# Fitting a nanobody to adrenal ferredoxin

How does a binder grip a surface where acidic side chains sit beside greasy ones? Carboxylates need water or polar partners, while leucines and aromatic rings favor being covered. Our target, adrenal ferredoxin, an iron-sulfur electron carrier, poses this problem to a nanobody.

Target: SSSEDKITVHFINRDGEKLTAKGKIGDSLLDVVVENNLDIDGFGACEGTLACSTCHLIFEDHVYEKLDVITDEENDMLDLAYGLTDRSRLGCQICLSKWMDNMTVRVPEAVADARQSVDVGKNS

Starting nanobody: QVQLQESGGGLVQAGGSLRLSCAASGSTSNIKIMGWYRQAPGKQRELVAHSSIRGRTKYADSVKGRFTISRDNAKNTVYLQMNSLKPEDTAVYYCNAISPLETGELIDYWGQGTQVTVSS

Folding the sequences together gives this model.
Amino acid sequence: SSSEDKITVHFINRDGEKLTAKGKIGDSLLDVVVENNLDIDGFGACEGTLACSTCHLIFEDHVYEKLDVITDEENDMLDLAYGLTDRSRLGCQICLSKWMDNMTVRVPEAVADARQSVDVGKNS
Amino acid sequence: QVQLQESGGGLVQAGGSLRLSCAASGSTSNIKIMGWYRQAPGKQRELVAHSSIRGRTKYADSVKGRFTISRDNAKNTVYLQMNSLKPEDTAVYYCNAISPLETGELIDYWGQGTQVTVSS
């Protein structure tokens, strides 16, 4: 709970809402979303196992350039992400470092899907 | 609602070359992976090569160094340059495209296939 080992991350949700959260150095961005109970629909469905792309986040250029080299496994799943951009990574694979303090990440807009609602209400 | 059309198959002597083409039409904006599978009589369909929208490629071990996949994103077309062909490469070659839904679920699209026959 020491604030000295925590950094602040800003998530821009699909509706433009800015969600600000603190995370510990070493936590993944998925850990930050889960531990802070951030209201990002469908985020992290596979719980960081690289079996899905639902933790897809879009980074600022200056942050993206400094991220650790992406693994082949992350790249394979990321290639299948809806709304893929040149600055995309899977958030479950990005662990917080001190230099990331106050960075902003954006949730892809493409997940506002009426078919998601149909899936939930299918037995109707 | 992606349709895939293969071309370029045929009969070729061992050691020869062929270039396969596959053009995608329809709802192509979300295609992330395009590639080639093949199926010989009595065998299971196997991956030959695929290319991501970002140009990342993967090859089956049996074709590395002999086959080259390339992709023209503007034309939604993938190519397979097959060099140093062997009789073992004889198969129906199928084009494949993979698109995600907004939920992250994946849809596979398949072409009808094109026959490649390598005579000894």

Every structure and binding effect here is computed rather than measured. Residues are numbered sequentially along each chain, without an antibody numbering scheme. Each design mutates the best so far, the incumbent, and is compared with it.

## Design 1

Would you estimate that R54T improves, impairs or maintains binding?

Result: It likely impairs binding severely, so the starting design remains the incumbent. The binder's Arg54, in CDR2, hydrogen-bonds to the target's Asn75, including its backbone, forms a salt bridge with Asp79 and packs against Leu84. Threonine is short and neutral, which may explain why no reliable pose emerges.

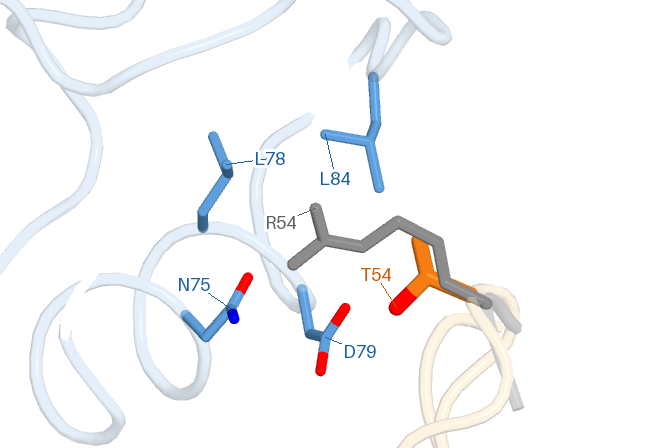
R54T laid onto the incumbent's pose, with the old side chain gray, the new one orange, and target Asn75, Leu78, Asp79 and Leu84 blue. Here and below, any dashes link polar atoms that lie close in one sampled model; the text goes by what most predictions agree on, which may be fewer bonds.

## Design 2

R56T/E102D: good idea or bad idea for binding?

Result: Bad idea; predicted binding drops sharply and the incumbent stays. In CDR2, Arg56 pairs with the target's Asp72, Asp76 and Asp79 and rests on Asn75. In CDR3, Glu102 lies against target Tyr82 and pairs with Arg115. One mutation removes a charge and the other shortens a charge's reach; either could leave the pose uncertain.

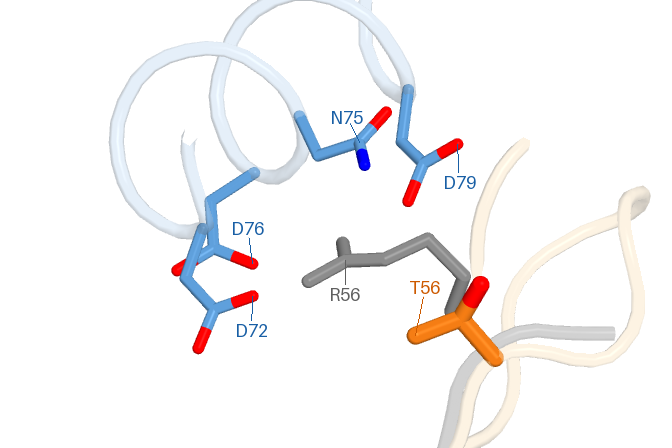
R56T laid onto the incumbent's pose, near target Asp72, Asp76 and Asp79.

## Design 3

Does R56G/L101F cost us anything in binding?

Result: Yes, much of the modelled binding is lost, and we keep the incumbent. No clear pose is found. CDR3's Leu101 only grazes the target's Tyr82, so the likelier cause is glycine erasing Arg56's salt bridges.

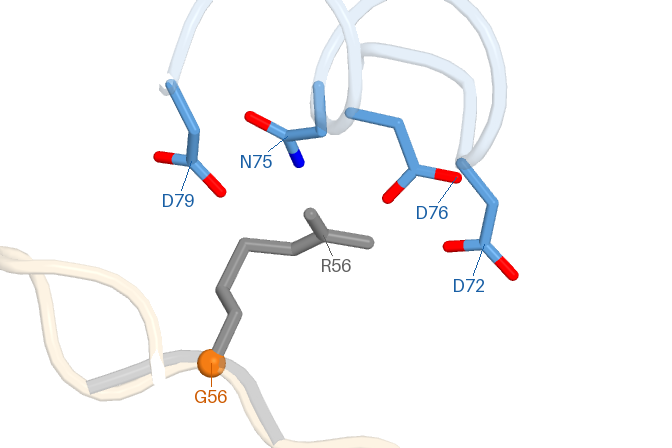
R56G laid onto the incumbent's pose, beside target Asp72, Asp76 and Asp79.

## Design 4

Is the N30F/R56G variant a stronger binder?

Result: No, it is predicted to be far weaker, and is dropped. CDR1's Asn30 merely brushes the target's Tyr82, and an aromatic replacement does not secure a pose. Losing Arg56 is the recurring feature, though it is not tested alone.

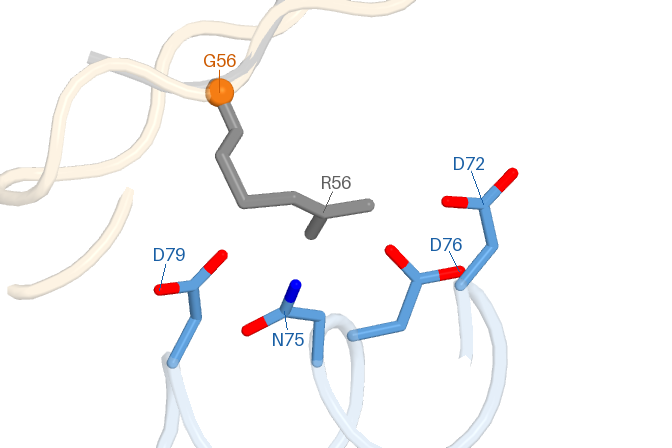
R56G laid onto the incumbent's pose, with target Asp72, Asn75, Asp76 and Asp79.

## Design 5

What is the expected effect of N30V/L101N on binding?

Result: It is expected to diminish binding, so the incumbent holds. Both binder positions only skim the target's Tyr82, yet the pose becomes unreliable. The contacts do not explain this.

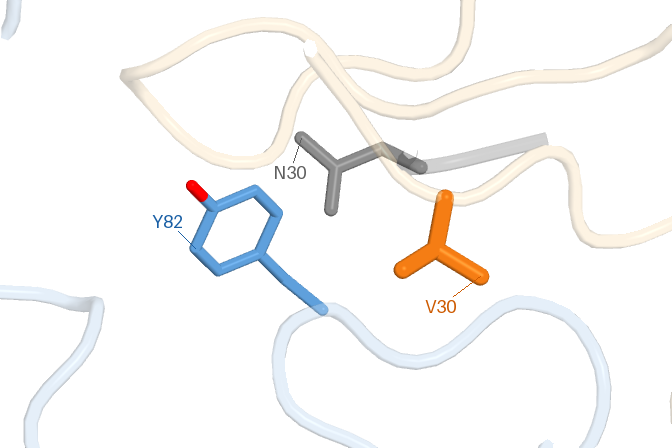
N30V laid onto the incumbent's pose, near target Tyr82.

## Design 6

Do you expect R54Y to improve, impair or maintain binding?

Result: It likely impairs binding greatly, and is set aside. Tyrosine offers bulk and a hydroxyl but no positive charge for the target's Asp79. With no convincing pose, size alone seems a poor substitute for arginine.

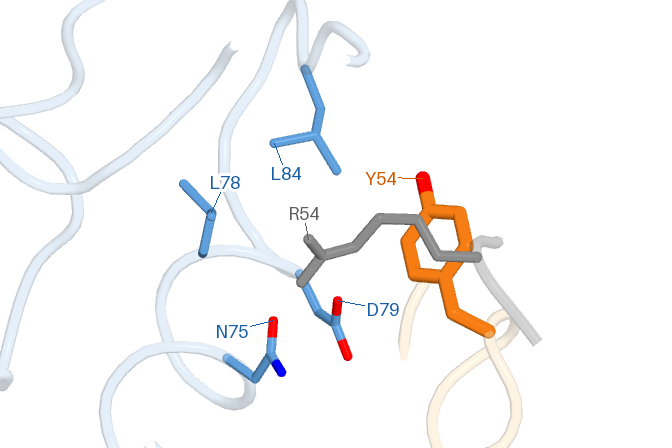
R54Y with target Asn75, Leu78, Asp79 and Leu84.

## Design 7

Is R54K/T103M a good idea or a bad one?

Result: A bad one; computed affinity falls steeply and the incumbent stays. The pose is again uncertain. Lysine keeps the charge but lacks arginine's flat guanidinium group, which may be needed to engage the target's Asn75 and Asp79 together. CDR3's Thr103, which scarcely meets the target's Thr54, changes too, so blame is unsettled.

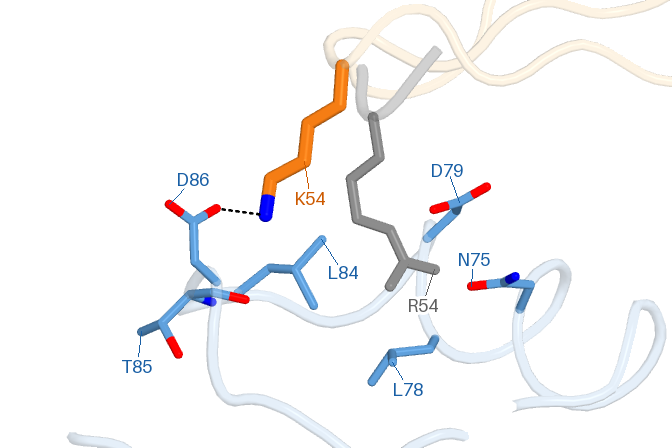
R54K with target Asn75, Asp79, Leu84 and their neighbors.

## Design 8

Do we pay for P100V/E102I in binding?

Result: No, predicted binding rises, and this becomes the incumbent. In CDR3, Val100 keeps proline's contact with the target's Tyr82 but gives up Leu80. Ile102 also stays on Tyr82, without glutamate's salt bridge to Arg115. Branched hydrocarbons may suit the ring's surroundings better, although neither mutation can be credited separately.

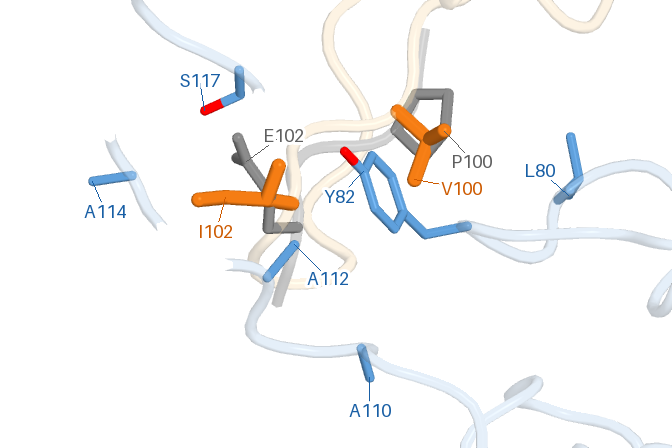
E102I and P100V near target Leu80, Tyr82 and Ala110, with the old binder laid onto the new pose.

## Design 9

Does K32Y/R56T make a stronger binder?

Result: No, a much weaker one is predicted, and the incumbent stands. CDR1's Lys32 packs against the target's Leu80, but the variant has no dependable pose. Because Arg56's salt bridges go too, we learn little about tyrosine here.

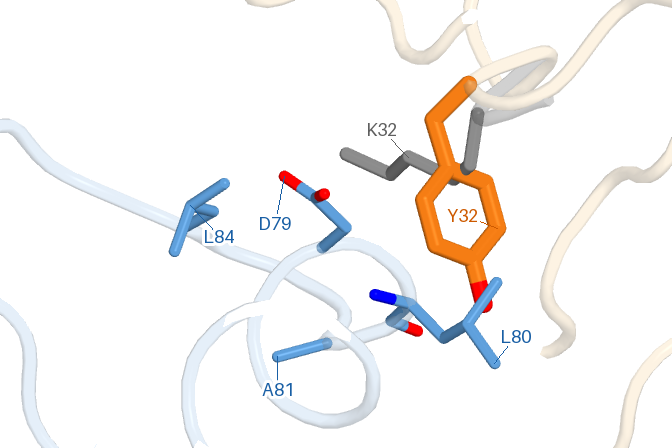
K32Y laid onto the incumbent's pose, near target Asp79, Leu80 and Leu84.

## Design 10

In short, what should R54S do to binding?

Result: It is expected to diminish binding drastically, and is discarded. In this incumbent, Arg54 also lies against the target's Leu78. Serine presumably cannot span the polar partners or cover the leucines, and no firm pose results.

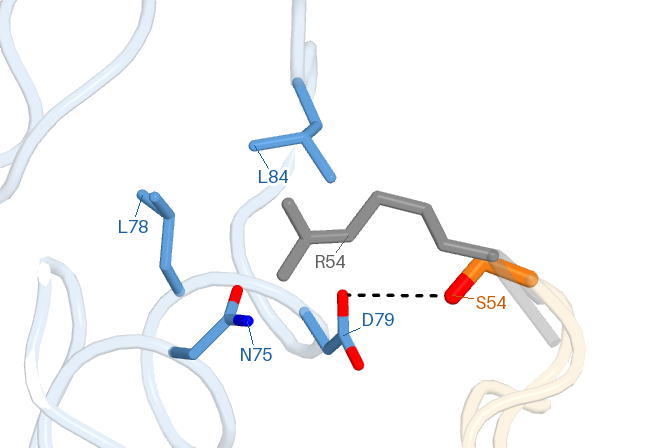
R54S with target Asn75, Leu78, Asp79 and Leu84.

## Design 11

What is your estimate: does K32M improve, impair or maintain binding?

Result: It likely improves binding, and we carry it forward. Where lysine packs only on the target's Leu80, methionine also reaches Asp79 and Leu84. A similarly long, flexible chain without a charge plausibly settles more easily among leucines.

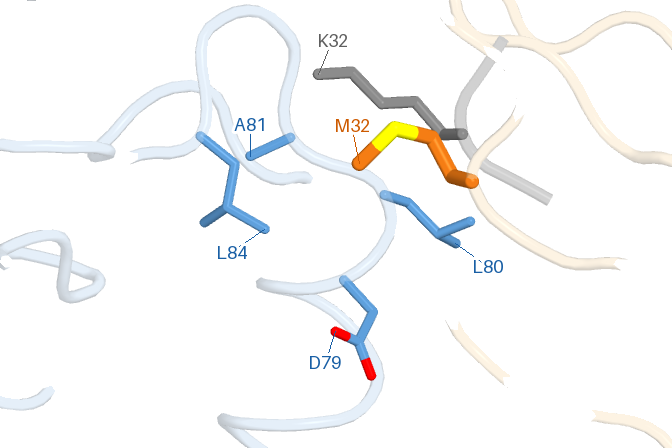
K32M with target Asp79, Leu80, Ala81 and Leu84.

## Design 12

G55M/D108P: good idea or bad idea?

Result: Good idea; predicted affinity rises greatly, giving a new incumbent. CDR2's Gly55 has no lasting target contact, whereas Met55 packs on the target's Val120. The pose shifts: binder Thr28 now hydrogen-bonds to target Arg115, and binder Ser29 rests on Asp113 and forms a backbone-to-backbone hydrogen bond with Ala114.

CDR3's position 108 makes no steady contact before or after. Methionine's packing is a tempting explanation, but proline could act through loop shape, and the two are not separated.

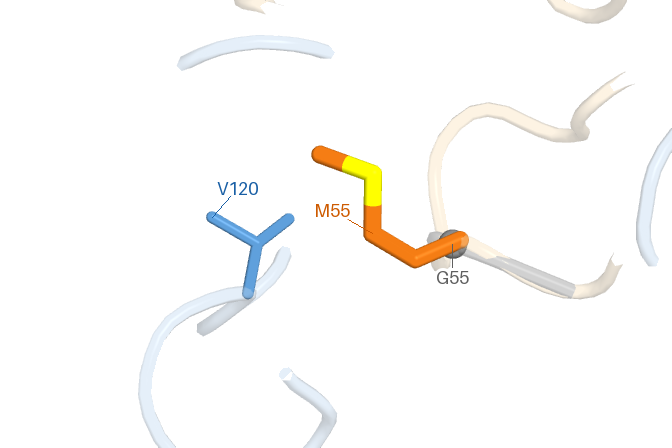
G55M near target Val120, with the old binder laid onto the new pose.

## Design 13

Does R54K/V100I cost us any binding?

Result: Yes, the predicted loss is large, and we keep the incumbent. Ile100 sits on the target's Tyr82 as valine does. Lys54, however, retains only Leu84, losing arginine's hold on target Asn75, Leu78, Asp79 and Val118. The pose moves and the binder's Thr28 and Ser29 contacts vanish. This suggests that charge alone is insufficient at 54.

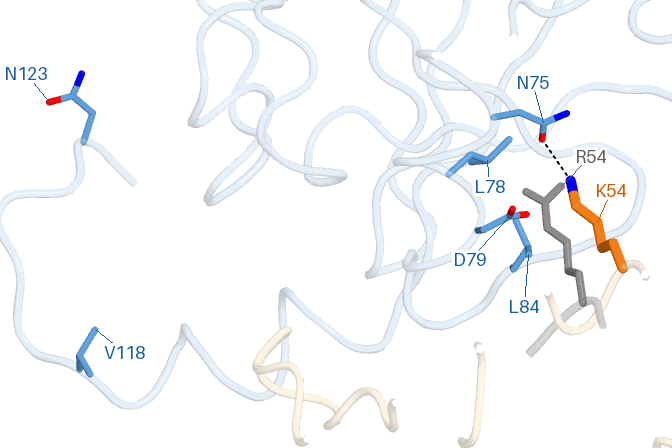
R54K with target Asn75, Asp79, Leu84 and Val118.

## Design 14

Is the S52D variant a stronger binder?

Result: No, it is modelled as far weaker, and is not kept. CDR2's Ser52 nestles against the target's Asp79 and hydrogen-bonds to it. Aspartate would put like charges face to face, a probable reason that no credible pose appears.

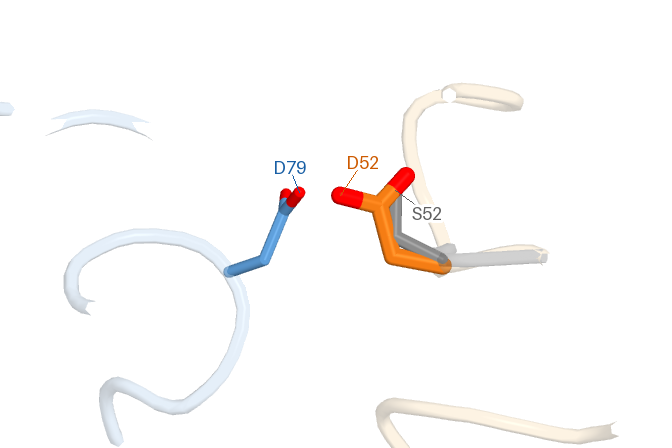
S52D laid onto the incumbent's pose, beside target Asp79.

## Design 15

What effect should we expect from S29T/R56I?

Result: It is expected to diminish binding; the incumbent remains. Thr29 preserves serine's contacts with the target's Asp113 and Ala114. Ile56 only brushes target Asn75 and Asp79, forfeiting the salt bridges to Asp76 and Asp79, which probably drives the decline. Binder Thr28 also loses Arg115, and binder Arg54 loses Leu78.

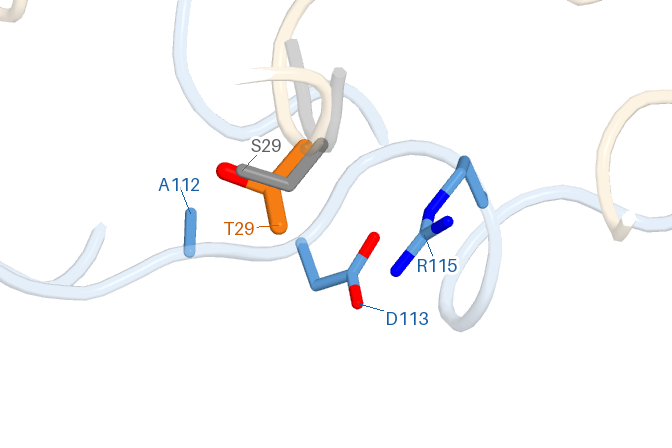
S29T with target Ala112, Asp113 and Arg115.

## Design 16

Would you estimate that T28F/M32S improves, impairs or maintains binding?

Result: It likely impairs binding, so neither CDR1 mutation is kept. Phe28 cannot make threonine's hydrogen bond to the target's Arg115 and finds no stable contact. Ser32 keeps Leu80 but loses Asp79, Leu84 and Ala114. As the pose shifts, binder Val100 gains target Leu80, while binder Ser29 and Asn30 release the target's Ala112 to Ala114 stretch. Either mutation could be responsible.

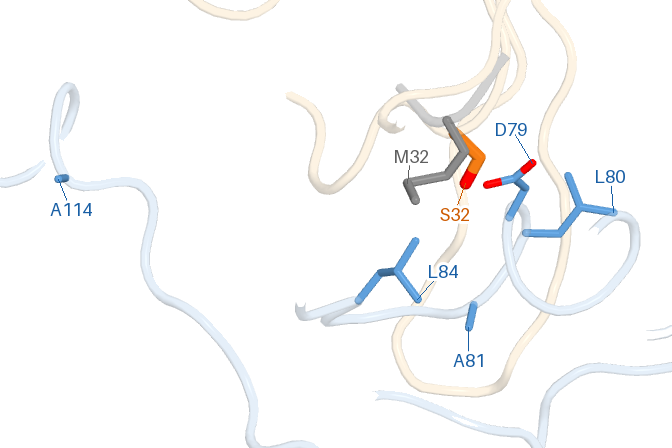
M32S with target Asp79, Leu80, Leu84 and Ala114.

## Design 17

R54P: good idea or bad idea for binding?

Result: Bad idea; computed binding plunges and the incumbent stays. Proline donates no hydrogen bonds and carries no charge. The nanobody adopts a different pose, with Pro54 against the target's Glu47 and arginine's contacts gone.

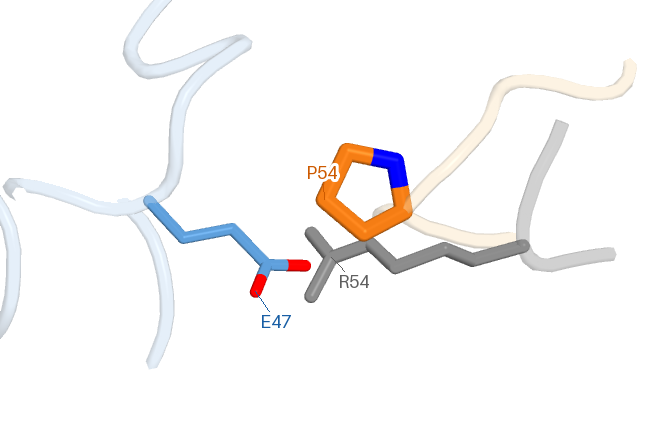
R54P near target Glu47, with the old binder laid onto the new pose.

## What the target wants

The best is design 12, carrying K32M/G55M/P100V/E102I/D108P. Its modelled interface is confident, and it is predicted to bind far better than the start.

Final nanobody: QVQLQESGGGLVQAGGSLRLSCAASGSTSNIMIMGWYRQAPGKQRELVAHSSIRMRTKYADSVKGRFTISRDNAKNTVYLQMNSLKPEDTAVYYCNAISVLITGELIPYWGQGTQVTVSS

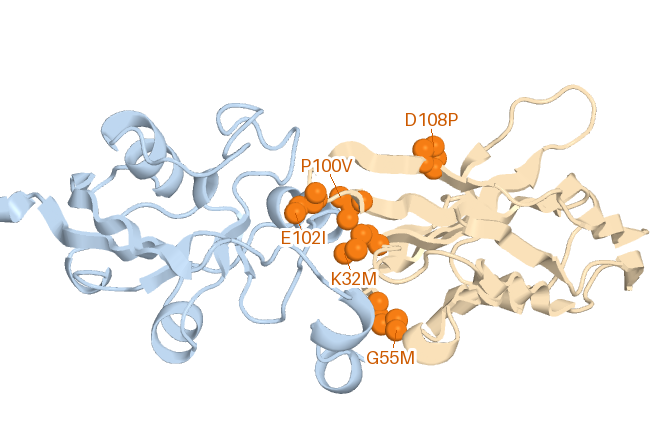
The final complex, with the target pale blue, the binder pale orange and the side chains that differ from the start as orange spheres.

Against the target's acidic helix, the predictions favor a polar, positively charged CDR2. Arg54 has the firmest support, combining charge, hydrogen bonding and packing around target Asn75 and Asp79. Binder Ser52 offers Asp79 a small hydroxyl, while Arg56 and Lys58 pair with Asp76. Every design lacking Arg56 fares worse, though always alongside another mutation.

Around this core, the predictions favor nonpolar side chains: Met32 on the target's Leu80 and Leu84, Val100 and Ile102 on Tyr82, and Met55 on Val120. Only Met32 is tested alone, and Pro108's contribution is unresolved. Binder Ile33 and Leu106 also cover Leu80, and the small polar residues Thr28, Ser29 and Asn30 hydrogen-bond along the target's Ala112 to Arg115.

The predictions argue against replacing Arg54, even with lysine, removing the charge at 56, or placing an acid at 52. More tentatively, they disfavor enlarging Thr28 while shrinking Met32.